The target was a DUF2750 domain-containing protein from Actinomycetes, and the starting design was a 64-residue minibinder.

Target sequence: MTTPSAANSARFFTEAIRDGAVWTVRDADGMPAPMNASGERAMPFWSLRTRAERVREISPEYHPFEVVSIPLDDFQTKWLPGLSRDGLKVGVNWAGARATGYDLSPEEVETRLDIERASGGHPGIKRIEGTAGSLPLRHPSA

Starting binder sequence: MSFAEFVAEVKRKLRDLPLEERLRLVVEAAKRRLRENPVEGPDVVRIEVEDERGNSSARYFEVP

Folding the sequences together gives this model.
């Protein structure tokens, strides 16, 4: 069934910060940046390898590509600036046989990563506050 | 000749090729040019080609 694009988008940031990496696809020439029906190009990224592999498996357009990881630091220092330079969008956690979903500007992605990082998605921050901001750093040991 | 001018010239020379073959060859030439003539700037490059029907294809790659 169609997954709400906003929920998929939110998971991208939590998972990318947790894991320190994002995933995309490439062939011998590089990473694709498909154009949507409104004439915008976006480069797809996934927060989990399994999300990217699923799309590669079910979407014929993506069969020829291989899934590769990009360290989060490289994503932020190389890829986002390059996409921003070119006015492209970032596809976040696209899904389904048509490989569609939310497209965000590189600037929005950078801002959201900064917010997620500041929210303490890592074990070194003791924030089991009442907010449901449960974390990869642990389940409540209690 | 600038990197952008170089790429434009390669695209023009290859304009009669099928879209995906043209993309591959332009990317290959671009990567070779950057390896031999490094440029200042972003670490990733986009190559895009378009055919006469308005179909297009693009790839991003890290500067070699």
């Amino acid at each position: 069934m169609t997954t709400p694009s906003a929920a998929n988008s939110a998971r991208f940031f939590t998972e990318a910060i947790r894991d320190g990496a994002v995933w995309t696809v490439r062939d011998a020439d590089g990473m694709p940046a498909p154009m949507n029906a409104s004439g915008e190009r976006a480069m797809p990224f996934w927060s989990l390898r399994t999300r990217a592999e699923r799309v590669r498996e079910i979407s014929p357009e993506y069969h020829p590509f291989e899934v590769v990881s990009i360290p989060l630091d490289d994503f932020q220092t190389k890829w986002l600036p390059g996409l921003s330079r070119d006015g492209l969008k970032v596809g976040v956690n696209w899904a389904g046989a048509r490989a569609t979903g939310y497209d965000l500007s590189p600037e929005e992605v950078e801002t959201r990563l900064d917010i997620e990082r500041a929210s303490g998605g890592h074990p070194g921050i003791k924030r089991i506050e009442g907010t449901a901001g449960s974390l990869p750093l642990r389940h409540p040991s209690a | 000749m600038s990197f952008a001018e170089f790429v434009a010239e390669v695209k023009r020379k290859l304009r009669d090729l099928p879209l995906e073959e043209r993309l591959r060859l332009v990317v290959e030439a671009a990567k070779r040019r950057l390896r031999e003539n490094p440029v200042e700037g972003p670490d990733v490059v986009r190559i895009e080609v378009e055919d006469e029907r308005g179909n297009s294809s693009a790839r991003y790659f890290e500067v070699p």

The site on the target comprised a loop from Asp27 to Ala33, a strand bearing Arg41 and Met43, and a helical stretch from Asp74 to Asp86, where Trp79 and Leu83 lay among charged residues. The binder met it mainly through two strands and its second helix. All structures and all shifts in binding described here came from computation, and none was checked by experiment.

## Mutant 1: Asp43Pro

Asp43Pro was predicted to reduce binding sharply relative to the parent sequence, meaning the best design so far. The binder's Asp43, in the loop before the first strand, had rested against target Lys78, whereas the mutant could not be placed reliably on the target. Proline restricts the backbone and may have suited this particular loop sequence poorly. The change was dropped.

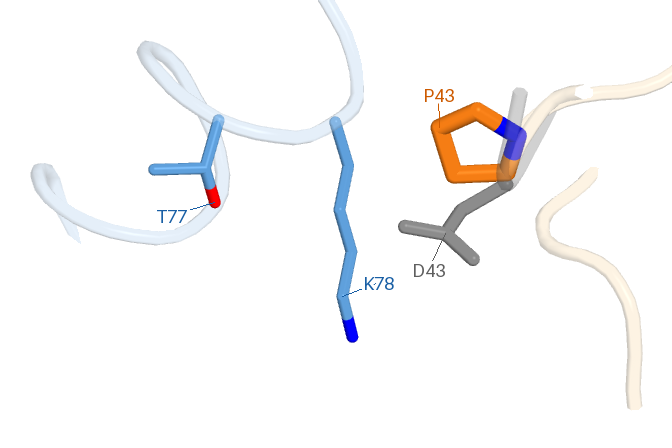
Asp43Pro beside target Thr77 and Lys78, with the old side chain in gray, the new one in orange and target residues in blue. Each close-up shows one of several predicted models, with close polar atoms joined by dashes; the text counts only contacts that most of the models share.

## Mutant 2: Tyr60Phe

Predicted binding by the Tyr60Phe mutant resembled that of the parent sequence. On the binder's second strand, either residue made a backbone hydrogen bond with target Met31 and nestled against target Ala33, Met43, Trp79, Leu83 and Leu88. Removing the hydroxyl cost the hydrogen bond to target Asp86, so the ring and backbone probably mattered more than that bond. Tyrosine stayed.

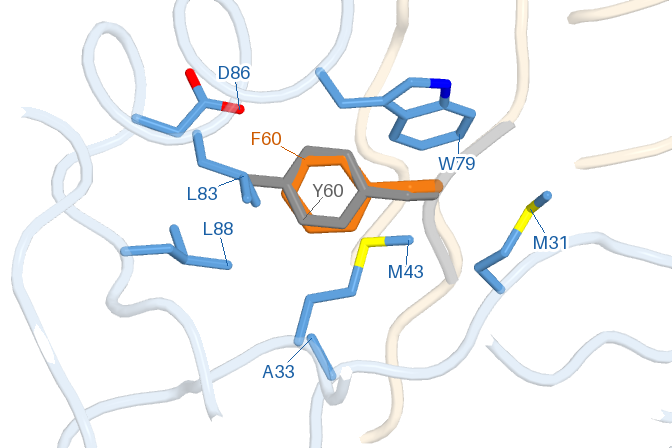
Tyr60Phe among target Met31, Ala33, Met43, Trp79, Leu83, Asp86 and Leu88.

## Mutant 3: Val44Glu

The binder with Val44Glu was expected to bind far less avidly than the parent sequence. Its first-strand valine had lain against target Lys78 and Trp79, with a backbone hydrogen bond to target Arg85. The mutant had no dependable bound arrangement, plausibly because burying a carboxylate beside tryptophan strips it of water. Valine was retained.

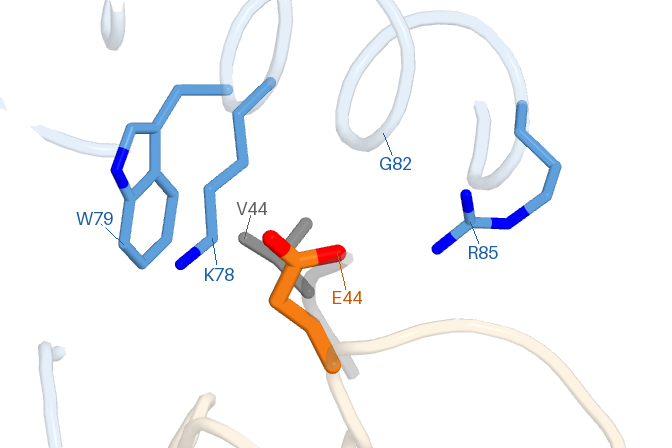
Val44Glu near target Lys78, Trp79, Gly82 and Arg85.

## Mutant 4: Glu62Pro

In the model, the Glu62Pro mutant seemed to bind much less strongly than the parent sequence. The binder's Glu62 had formed a salt bridge with target Lys78 and touched target Trp79. No convincing complex emerged with proline, which lacks both the charge and a backbone NH and may have distorted the second strand. It was discarded.

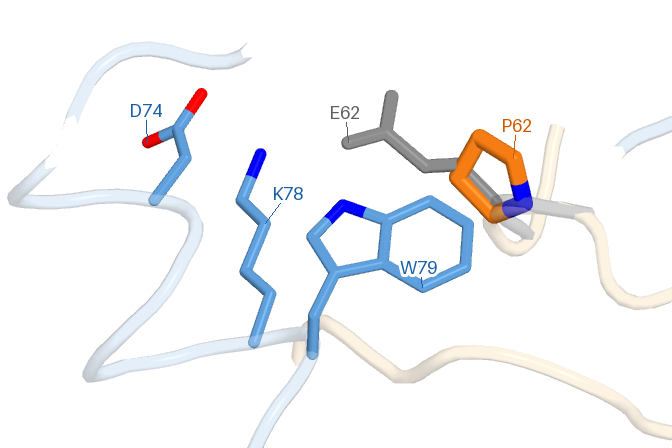
Glu62Pro laid onto the parent's pose, beside target Asp74, Lys78 and Trp79.

## Mutant 5: Arg59Tyr

Computed binding after Arg59Tyr was far worse than that of the parent sequence. From the second strand, the arginine had made a salt bridge with target Asp27 and stretched along target Asp29, Gly30, Met31 and Phe65. The mutant's placement was uncertain, but a neutral, rigid ring was probably a poor match for this acidic loop. Arginine remained.

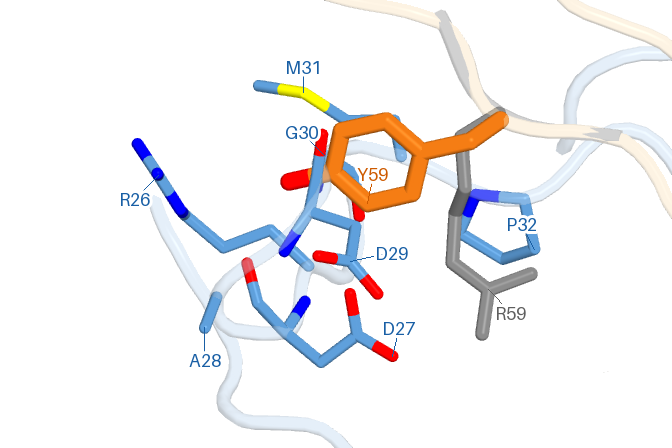
Arg59Tyr laid onto the parent's pose, alongside target Arg26 through Pro32.

## Mutant 6: Arg22Lys

For the Arg22Lys mutant, predicted affinity improved greatly. Neither side chain at this second-helix position made lasting contact with the target. Elsewhere, binder Arg59 gained contact with target Pro32, while binder Arg24 eased away from target Asp29 and binder Lys31 lost its hydrogen bond to that residue's backbone. These shifts did not explain so large a gain. The mutant became the parent sequence.

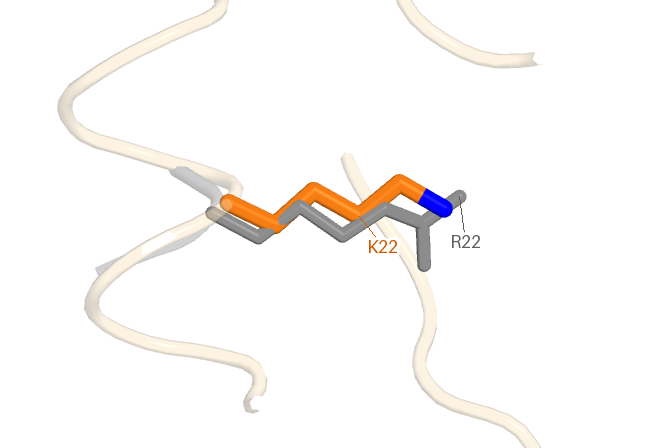
Arg22Lys, with no target residue close enough to draw.

## Mutant 7: Arg24Val + Val27Met + Arg59Pro

Together, Arg24Val + Val27Met + Arg59Pro were predicted to weaken binding severely. On the parent's second helix, Val27 had leaned on target Asp29 and Arg24 had grazed it, while binder Arg59 paired with target Asp27. The mutant could not be positioned with confidence. Losing that salt bridge and putting proline in a strand was a plausible cause, though the helix changes may have contributed. None was kept.

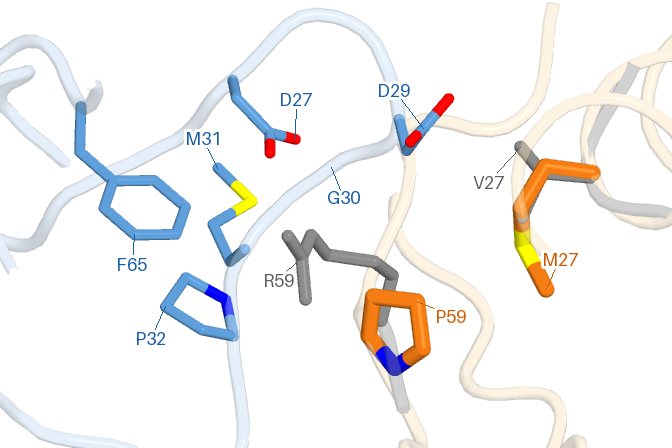
Arg59Pro + Val27Met laid onto the parent's pose, near target Asp27, Asp29, Met31 and Phe65.

## Mutant 8: Arg46Leu

Modelled binding by the Arg46Leu mutant surpassed that of the parent sequence. In the parent, this first-strand arginine touched target Asp86 and Leu88 and formed a salt bridge with the aspartate. Leucine kept both neighbors without the bridge, and binder Lys31 regained its hydrogen bond to the backbone of target Asp29. Compact nonpolar packing apparently served better here than a flexible ion pair. The change was carried forward.

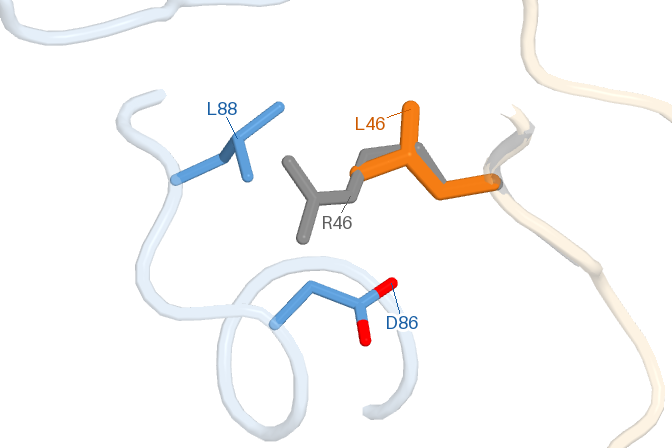
Arg46Leu beside target Asp86 and Leu88.

## Mutant 9: Asp16Gly + Glu20Arg + Pro42Val

The binder with Asp16Gly + Glu20Arg + Pro42Val was expected to bind more avidly than the parent sequence. Its loop position 16 and helix position 20 had no stable target contact before or after, and loop position 42 still only brushed target Arg85. Binder Lys31 again lost its hydrogen bond to target Asp29. The contacts offered no explanation, and no single change could be credited. All three entered the parent sequence.

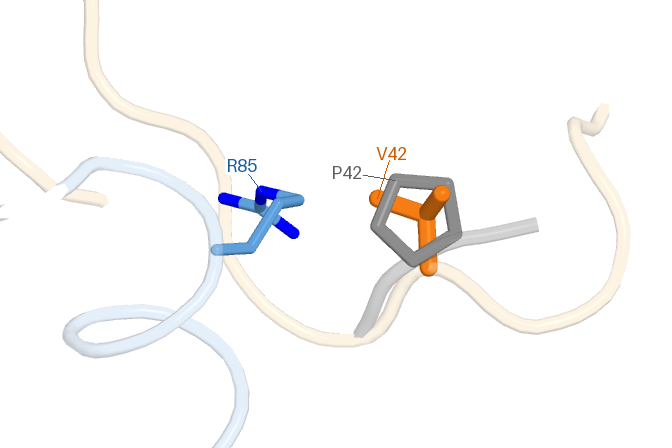
Pro42Val beside target Arg85.

## Mutant 10: Asn37Glu

By prediction, the Asn37Glu mutant bound about as strongly as the parent sequence. This binder loop position did not engage the target with either residue, so the added charge presumably had little to act on. Asparagine stayed.

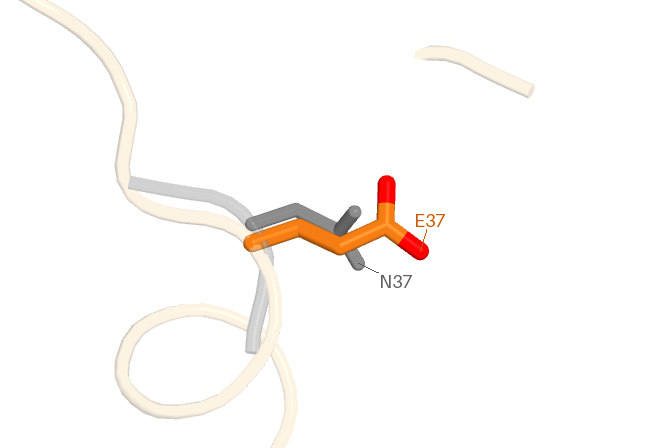
Asn37Glu, with no target residue near enough to show.

## Mutant 11: Ser57Asn

Computed binding after Ser57Asn was on par with that of the parent sequence. Both residues merely skimmed target Arg41 from the second strand, suggesting that the longer amide found nothing useful to reach. Binder Arg24 settled against target Asp29 without evident benefit, and the change was not adopted.

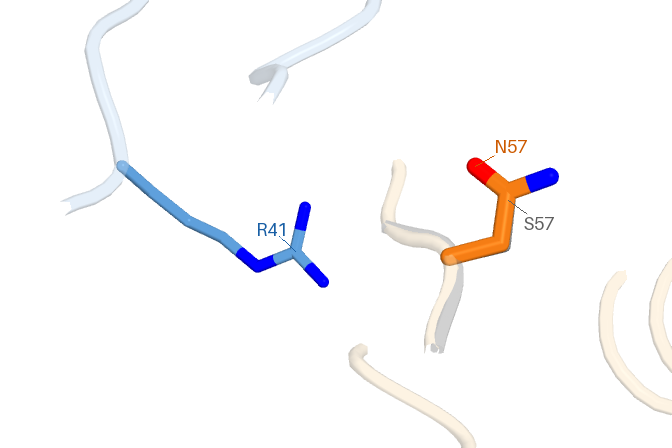
Ser57Asn near target Arg41.

## Mutant 12: Arg20Leu + Ser56Tyr + Ala58Leu

For Arg20Leu + Ser56Tyr + Ala58Leu, predicted affinity declined steeply. The parent's Arg20 had no regular target partner, but its small second-strand residues both met target Arg41, Ser56 through a hydrogen bond and Ala58 through packing. The mutant yielded no trustworthy complex. The bulkier side chains may have crowded that arginine, although the three effects could not be separated. The parent sequence stood.

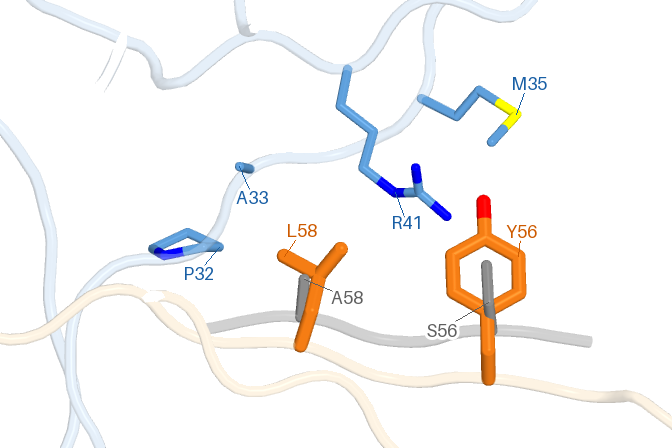
Ala58Leu + Ser56Tyr near target Pro32, Ala33, Met35 and Arg41.

## Mutant 13: Ser56Ile

The modelled effect of Ser56Ile was to reduce binding relative to the parent sequence. The serine's hydrogen bond to target Arg41 gave way to a glancing touch. Isoleucine has no side-chain oxygen to offer a guanidinium group, which probably accounted for the loss. Serine was kept.

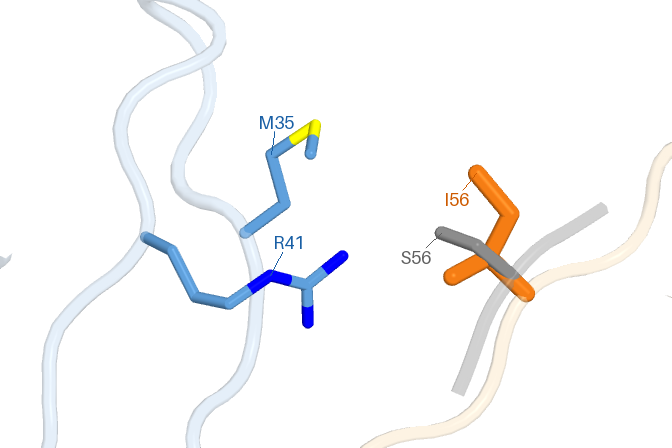
Ser56Ile beside target Met35 and Arg41.

## Mutant 14: Lys31Ser + Ser56Asp + Glu62Arg

Predicted binding with Lys31Ser + Ser56Asp + Glu62Arg trailed far behind that of the parent sequence. Binder position 31 lost its faint contact with target Ala28 and Asp29, and position 56 exchanged its hydrogen bond to target Arg41 for a salt bridge. At binder position 62, arginine turned a like-charge pairing with target Asp74 into another salt bridge, but left target Trp79 and pressed against the target's positive Lys78. Binder Val44 lost contact with that lysine, while binder Leu46 reached target Arg41.

Disruption around the target helix may have outweighed the new bridges, though no change was isolated. All were dropped.

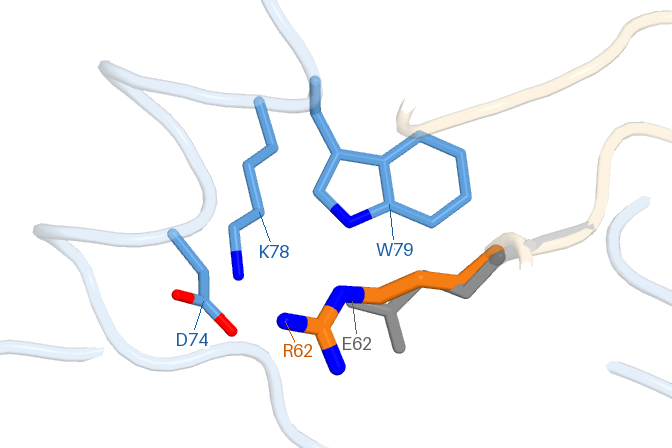
Glu62Arg among target Asp74, Lys78 and Trp79.

## Mutant 15: Leu46Asp

The binder with Leu46Asp was expected to bind less avidly than the parent sequence. Leucine's packing against target Asp86 and Leu88 was replaced by a salt bridge to target Arg41, with the new negative charge close to target Asp86. Binder Ser56 and Ala58 lost their hold on that arginine. Repulsion and lost packing probably outweighed both the bridge and the contacts that binder Arg24, Lys31 and Tyr60 gained along the target loop. Leucine remained.

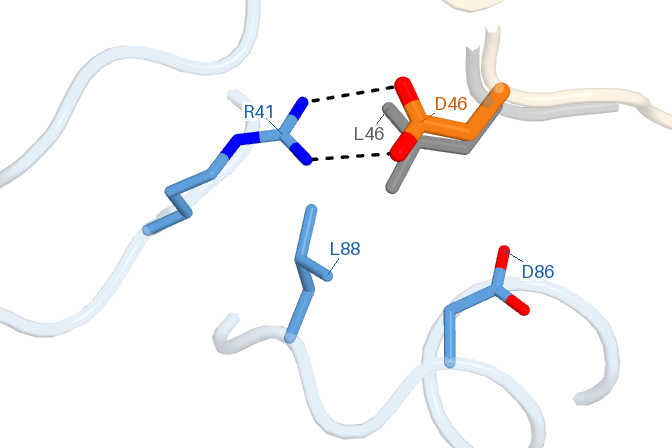
Leu46Asp near target Arg41, Asp86 and Leu88.

## Mutant 16: Asp43Pro + Val44Ile + Val45Ile

In the model, Asp43Pro + Val44Ile + Val45Ile seemed to bind about as strongly as the parent sequence. Binder position 43 still touched target Lys78, and position 45 still grazed target Arg85. Binder Ile44 preserved valine's contacts with target Lys78, Trp79 and Gly82 and its backbone hydrogen bond to target Arg85. Elsewhere, binder Arg59 and Tyr60 picked up target Pro32 and Ala33, respectively, and binder Glu62 no longer sat close to target Asp74.

Proline at 43, so damaging in the starting design, was thus tolerated here, perhaps owing to the neighboring isoleucines or to the changes adopted in between. The parent sequence was retained.

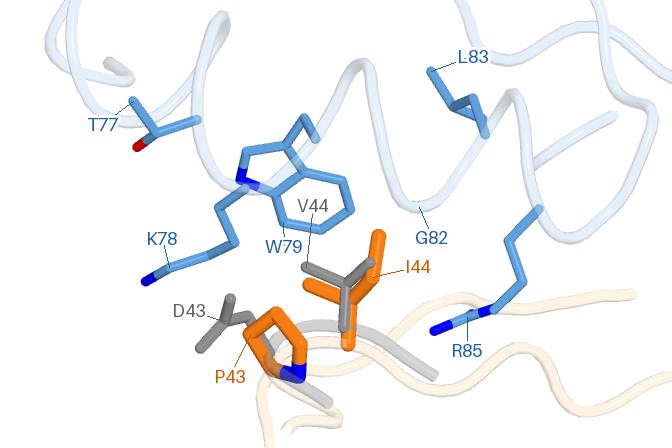
Val44Ile + Asp43Pro near target Thr77, Lys78, Trp79, Gly82, Leu83 and Arg85.

## The best design

Mutant 9 was best overall and was predicted to bind far better than the start. It carried Asp16Gly + Glu20Arg + Arg22Lys + Pro42Val + Arg46Leu.

Final binder sequence: MSFAEFVAEVKRKLRGLPLREKLRLVVEAAKRRLRENPVEGVDVVLIEVEDERGNSSARYFEVP

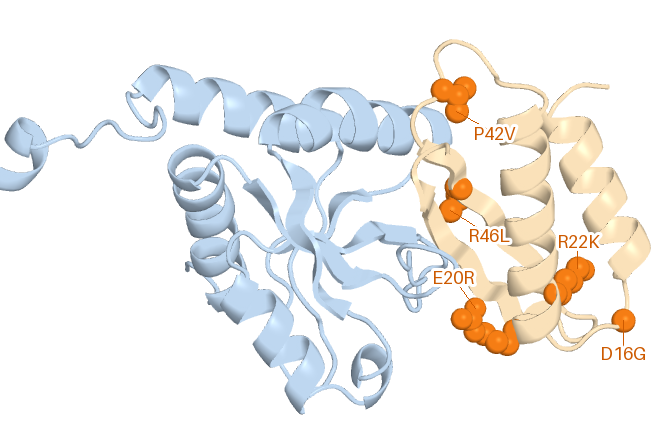
The final complex, with the target in pale blue, the binder in pale orange and side chains that differ from the start as orange spheres.

## What the target wanted

The predictions favored an interface carried by the binder's two strands. On the first, they preferred nonpolar side chains: valine or possibly isoleucine at 44 against target Trp79, and leucine at 46 against target Leu88. On the second, they favored serine at 56 for target Arg41, arginine at 59 for the acidic loop, an aromatic ring at 60 and glutamate at 62. Binder Glu48 and Ala58 also engaged target Arg41, though neither was tested alone. Away from the interface, lysine at binder position 22 was strongly preferred to arginine, for unclear reasons.

The predictions argued against glutamate at binder position 44, charge at 46, proline in the second strand and, less certainly, bulky replacements at 56 and 58. Proline at 43 depended on the surrounding sequence, and new salt bridges brought no predicted net gain when they came with nearby like charges and lost packing.